User: The target is transmembrane protein 254 from oysters (Ostreidae), possibly just one domain of it. Where does this 87-residue minibinder sit on it?

Target sequence: MADANYFRFVNVGWAILISTGLAVLAWSYHDPEGIPWIFGPLGQLGTFLGKTYPKVIKNIYYGTIVIHVLEALYSIKVCSDKGLSSSATGKWFLQTFVFGFASFLQLNKAKKVKLT

Starting binder: DRELVIDVLEMAAIDVDYSLDQNFGMSPELAELLKDIKAATAKVEKGEGSKRDLLKKSIEGAKKFNLAVYPYIGESVKDMEEVLASL

A model of the two together, with the target as the first chain:
């Protein structure tokens, strides 16, 4: 049955990858020497880039924020077109802000709620 | 009643696809269930066979899984059973 409250979490693999990437990016911008060792080679890359190319990291950091804001705003339109409730739309907005395109991989599967 | 059966089968396919996706596409059993539900949906759309029997078969296929591990498949089973009872 089509459900106006339909919401599904991102793929767990994408959630891990994106969260890890965003964490390293944020550390690389704010405190590149403080990146925890558990990030391994990705963390070493973040430390190097944050120390050596801070202007590039800054642009990537804010560029990522802008892109995620735009994607989250667009998710509101997609939810509206599918007839999803305000509660579901809020959940999709927040998830899309965090995970960007990976959230759309699930949102696009949502069945449109029929008005009749 | 054809539209109702199609609707619930399509939602079940979405929930099975979601479960398969969360397993990185690595469950032959979920992939087979997804295929079977889509085939049942197509037959109902064409008016081939019994809507009741096709829905029952999809329910039986879904119930082979541990529904505590796949709660959205469990929700789909409930919805399919409700529609079956209404036929």
């Amino acid at each position: 049955m089509a459900d106006a409250n339909y919401f599904r979490f991102v793929n767990v693999g994408w959630a891990i990858l994106i969260s890890t990437g965003l964490a390293v990016l944020a550390w690389s911008y704010h405190d590149p020497e403080g990146i925890p060792w558990i990030f391994g080679p990705l963390g070493q890359l973040g430390t190097f880039l944050g120390k050596t190319y801070p202007k590039v990291i800054k642009n990537i950091y804010y560029g990522t924020i802008v892109i995620h804001v735009l994607e989250a705003l667009y998710s509101i339109k997609v939810c509206s077109d599918k007839g999803l409730s305000s509660s579901a739309t809020g959940k999709w907005f927040l998830q899309t802000f965090v995970f960007g395109f990976a959230s759309f991989l699930q949102l696009n599967k949502a069945k449109k709620v029929k008005l009749t | 009643d054809r539209e109702l059966v199609i609707d619930v089968l399509e939602m079940a396919a979405i929930d099975v696809d979601y479960s398969l996706d969360q397993n990185f596409g690595m469950s032959p059993e979920l992939a087979e269930l997804l295929k079977d539900i889509k085939a049942a949906t197509a037959k109902v759309e064409k008016g081939e066979g019994s809507k009741r029997d096709l829905l029952k078969k999809s329910i039986e296929g879904a119930k082979k899984f541990n529904l505590a591990v796949y709660p959205y498949i469990g929700e789909s089973v409930k919805d399919m059973e409700e529609v079956l009872a209404s036929l």

Advisor: The site combines the target's N-terminal loop and the start of the following helix with a patch near its C-terminus, around Gln106, Lys109 and Lys111. The binder meets it mainly through helix 1. All structures and binding outcomes here are computed, not measured. Each mutant is compared with the baseline, the best design so far.

User: What does Thr41Ile do in the binder's helix 2?

Advisor: Predicted binding is about the same. Neither threonine nor the more hydrophobic isoleucine keeps contact with the target, and the starting design remains the baseline.

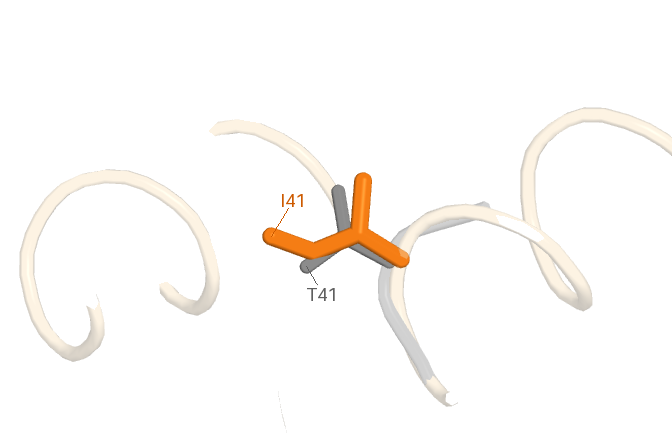
Thr41Ile, with the old side chain gray and the new one orange; target residues, blue in these close-ups, are too distant to appear here. These views use one predicted model apiece and draw its polar contacts as dashes; only those that persist from model to model count as bonds in the text.

User: And Lys51Leu, in helix 3?

Advisor: The modelled interaction hardly changes. The mutation removes a positive charge, but neither side chain engages the target, and Lys51 stays.

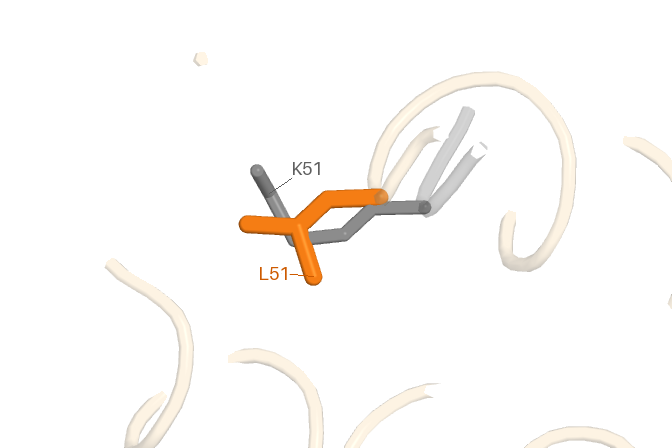
Lys51Leu, with no target residue near enough to draw.

User: What about Val83Leu, in helix 4?

Advisor: Expected affinity is essentially unchanged. Leucine adds a carbon but, like valine, has no lasting contact with the target. It is not carried forward.

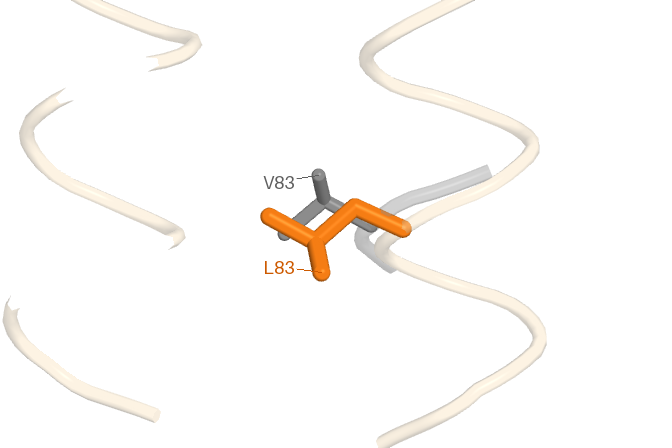
Val83Leu, with no target residue in range.

User: How does Asp7Leu, in helix 1, fare?

Advisor: It is predicted to impair binding, so Asp7 stays. The aspartate forms a salt bridge with target Lys111, whereas leucine rests against target Met1. The binder's Met11 also loses its packing against target Met1 and Tyr6. The new hydrophobic contact apparently does not make up for these losses.

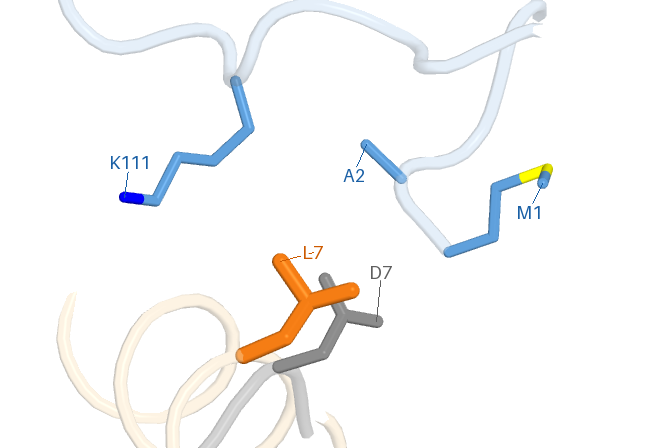
Asp7Leu beside target Met1, Ala2 and Lys111.

User: What happens with Gln22Asn, at the end of helix 1?

Advisor: This mutant is predicted to bind far more weakly and is dropped. Gln22 hydrogen-bonds to the backbone of target Phe9, Val10 and Val12 and lies against Asn11. With asparagine, the binder cannot be placed with confidence. The amide survives but on a side chain one carbon shorter, which suggests that reach matters.

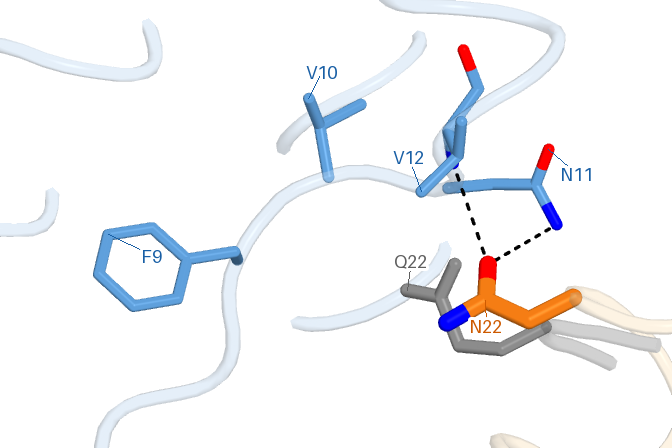
Gln22Asn with target Phe9, Val10, Asn11 and Val12.

User: And Lys35Ala, in helix 2?

Advisor: By the model, it is about as likely to bind as the baseline. Neither the long lysine nor the small alanine has a stable partner on the target, and Lys35 is retained.

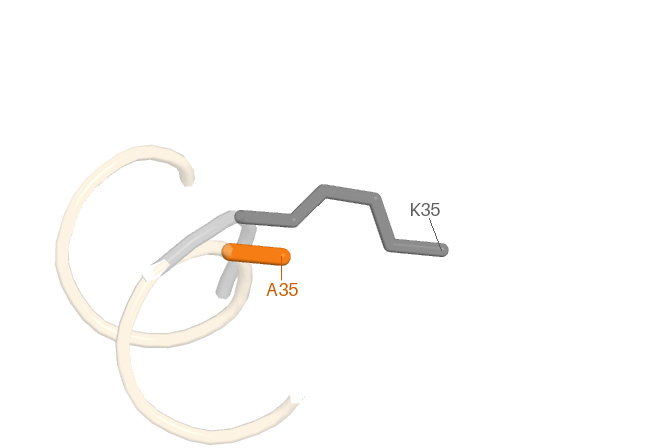
Lys35Ala, with the target too far away to show.

User: What does Leu4Val do, early in helix 1?

Advisor: It leaves predicted binding about level, so the baseline stands. Leu4 touches target Met1, and the shorter valine gives that up. Meanwhile, binder Asp7 gains packing against Met1 and a hydrogen bond to its backbone. These may compensate, or the leucine contact may simply count for little.

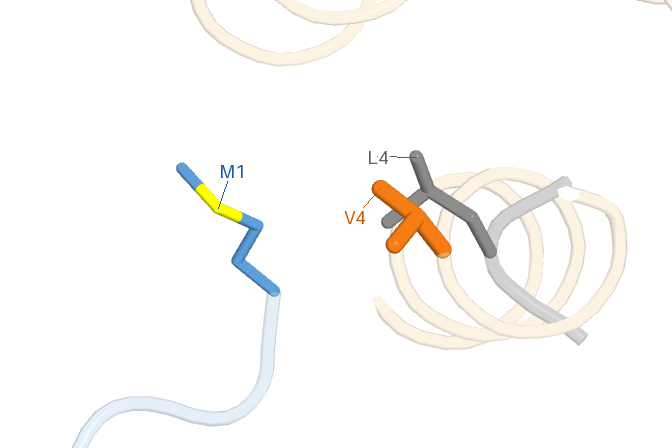
Leu4Val near target Met1.

User: How about Asp21Gln, in helix 1?

Advisor: The modelled interaction gets much weaker, and Asp21 stays. It hydrogen-bonds to target Asn11 through its backbone, and to Asn11 and Gln106 through its side chain. The mutant has no reliable docked arrangement to inspect, but a longer, neutral glutamine plausibly fits this polar network poorly.

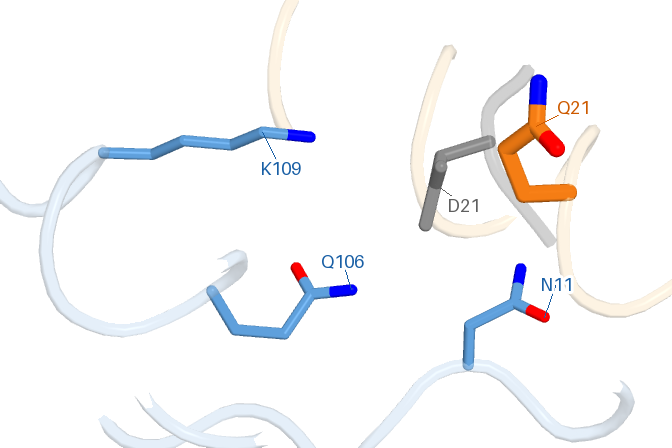
Asp21Gln with target Asn11, Gln106 and Lys109.

User: What comes of Ile14Gln, midway along helix 1?

Advisor: It is expected to reduce affinity sharply and is set aside. Ile14 nestles against target Tyr6 and Lys111, whose ring and long carbon chain can both offer nonpolar surface. With glutamine the bound position is uncertain, perhaps because a polar amide is a poor match for that surface.

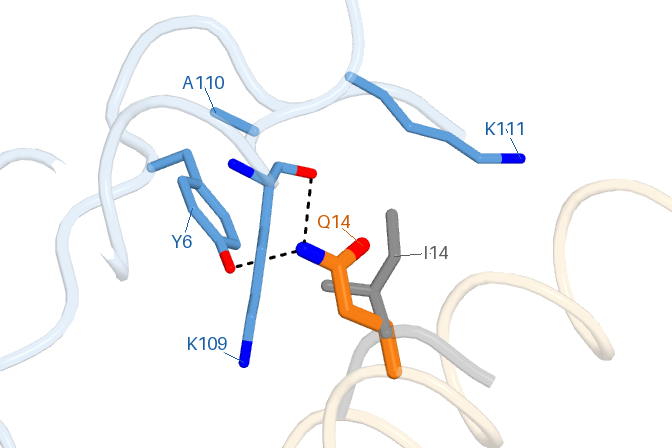
Ile14Gln among target Tyr6, Lys109, Ala110 and Lys111.

User: And Asp21Thr?

Advisor: This mutant is far less likely to bind, by the model, so the baseline holds. No trustworthy complex emerges to show what becomes of the hydrogen bonds to target Asn11 and Gln106. Threonine is compact, so excess length cannot explain both replacements. What both lack is aspartate's carboxylate, with its particular charge and geometry.

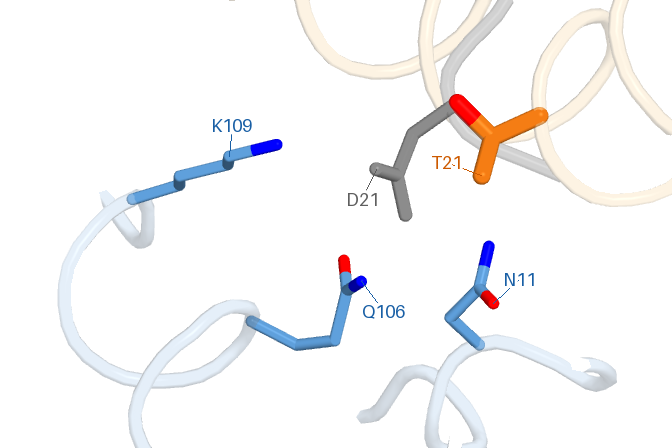
Asp21Thr beside target Asn11, Gln106 and Lys109.

User: What does Glu10Leu do in helix 1?

Advisor: The mutant is predicted to bind more weakly, and Glu10 is kept. Leucine still lies against target Lys111 but cannot form glutamate's salt bridge with it. As at binder position 7, nonpolar contact seems an inadequate substitute for pairing with this lysine's charge.

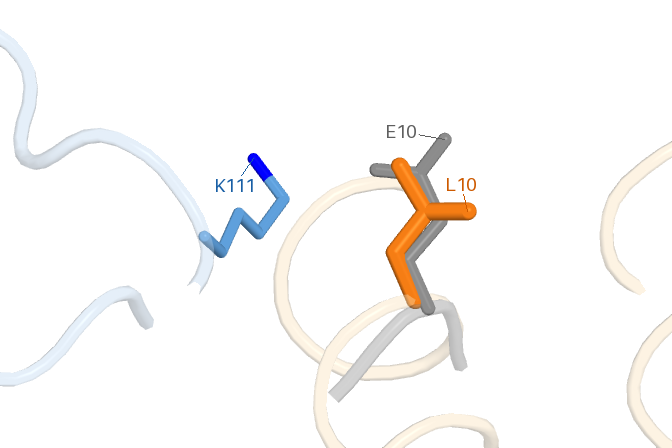
Glu10Leu next to target Lys111.

User: What about Ser19Ala, also in helix 1?

Advisor: It is predicted to improve binding and joins the baseline. Neither residue has a persistent contact with the target, so contacts do not explain the gain. Alanine favors helices more than serine does and might steady the stretch carrying binder Tyr18, Asp21 and Gln22, but that is an inference.

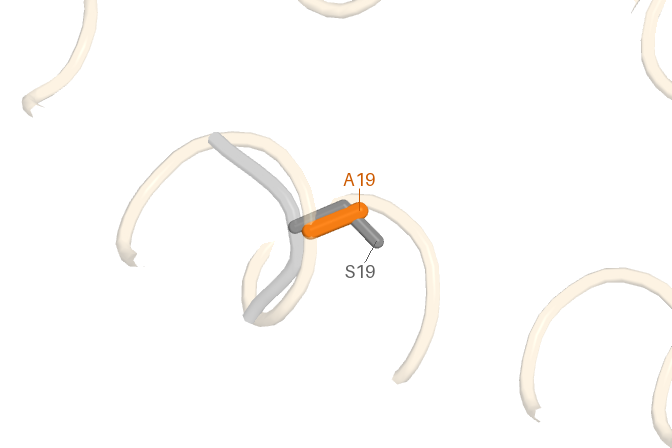
Ser19Ala, with no target residue close enough to appear.

User: How does Thr41Ile fare with Ala19 in place?

Advisor: Again, expected affinity barely moves. Position 41 still makes no regular contact with the target as either residue, so the baseline keeps threonine.

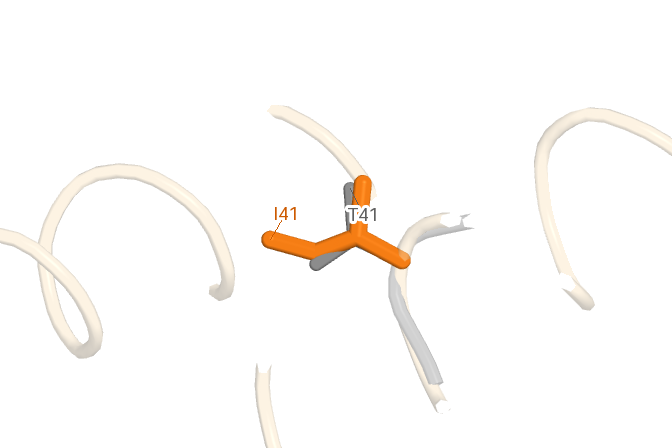
Thr41Ile, with no target residue within drawing distance.

User: And Gln22Glu?

Advisor: It is predicted to impair binding severely and is not adopted. The model finds no convincing placement for the mutant. Glutamate has glutamine's length but is charged and lacks the amide NH2, so it cannot donate hydrogen bonds to backbone carbonyls around target Phe9, Val10 and Val12. Together with Gln22Asn, this suggests that the position needs both reach and a neutral donor.

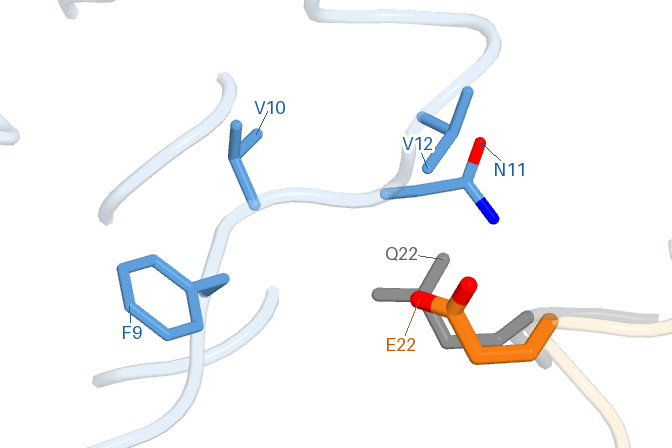
Gln22Glu alongside target Phe9, Val10, Asn11 and Val12.

User: What happens with Ile14Phe?

Advisor: The modelled interaction becomes far weaker, so Ile14 remains. Where isoleucine fits against target Tyr6 and Lys111, phenylalanine leaves the docking unresolved. Being hydrophobic is evidently not enough, and the rigid ring may be too bulky. Given Ile14Gln as well, both shape and nonpolar character probably matter.

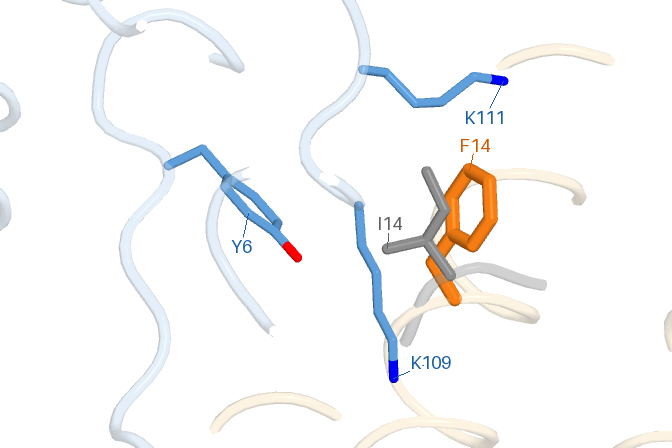
Ile14Phe with target Tyr6, Lys109 and Lys111.

User: What does Asp21Gln do on the Ala19 baseline?

Advisor: Once more it is expected to reduce affinity greatly, and it is discarded. In this baseline, Asp21 hydrogen-bonds to target Asn11 through its backbone and to Gln106 through its side chain. Glutamine again yields no dependable complex, so Ala19 does not appear to relax the preference for aspartate.

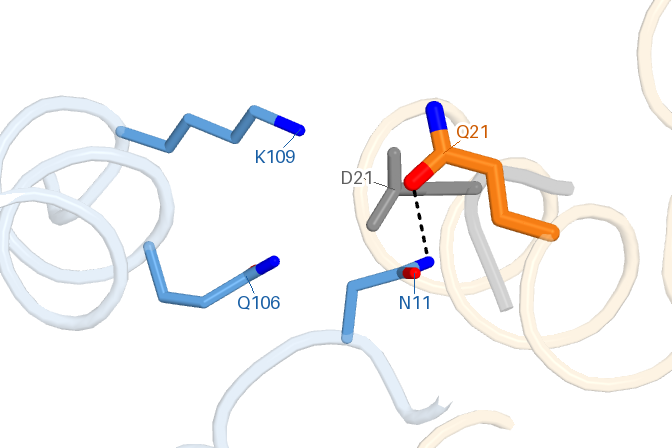
Asp21Gln near target Asn11, Gln106 and Lys109.

User: How about Asp15Asn, in helix 1?

Advisor: This mutant is predicted to bind more tightly and becomes the baseline. Aspartate's salt bridge with target Arg8 gives way to a hydrogen bond from asparagine to the same residue. That exchange alone does not explain the gain. Possibly a neutral amide costs less to withdraw from water, or eases repulsion along an acidic helix.

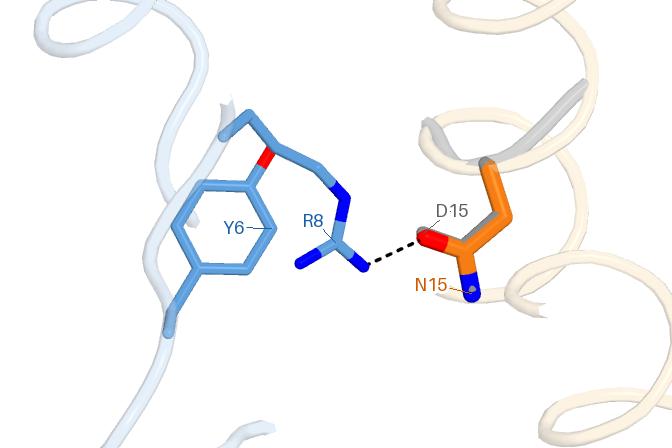
Asp15Asn beside target Tyr6 and Arg8.

User: Which design comes out best overall?

Advisor: The one carrying Asp15Asn + Ser19Ala. It is predicted to bind far more tightly than the starting design, and its interface is modelled with confidence.

Final binder: DRELVIDVLEMAAINVDYALDQNFGMSPELAELLKDIKAATAKVEKGEGSKRDLLKKSIEGAKKFNLAVYPYIGESVKDMEEVLASL

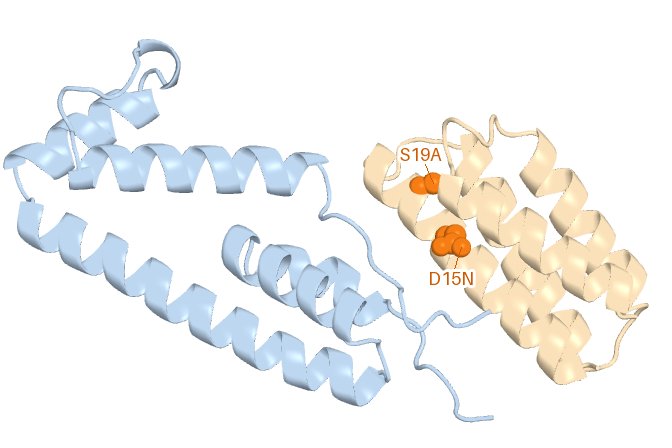
The whole final complex, with the target pale blue, the binder pale orange and the side chains of Asp15Asn + Ser19Ala as orange spheres.

User: So what does this target want from a binder?

Advisor: The predictions favor a helix with closely matched side chains at binder positions 14, 21 and 22. Position 14 suits a branched aliphatic isoleucine against target Tyr6 and Lys111. Position 21 suits a short, acidic aspartate by target Asn11 and Gln106. Position 22 suits glutamine, whose amide reaches the target backbone at Phe9, Val10 and Val12.

They also favor acidic residues at binder positions 7 and 10, facing target Lys111, a neutral asparagine at 15, facing target Arg8, and alanine at 19. A salt bridge is therefore worth judging position by position.

Other binder residues complete the modelled interface, though no mutation tests them. Met11 lies against the target's N-terminal residues and Lys111, and Asp17 pairs with target Lys109. Tyr18 and Tyr72 lean on target Arg8, with Tyr18 also hydrogen-bonding to the backbone of target Phe9, while Phe24 covers target Val12 and Gly13.

The predictions argue against leucine in place of the acids at 7 and 10, a polar or bulky aromatic residue at 14, losing the carboxylate at 21, and shortening or charging the side chain at 22. The mutations at 4, 35, 41, 51 and 83 make little difference to predicted binding.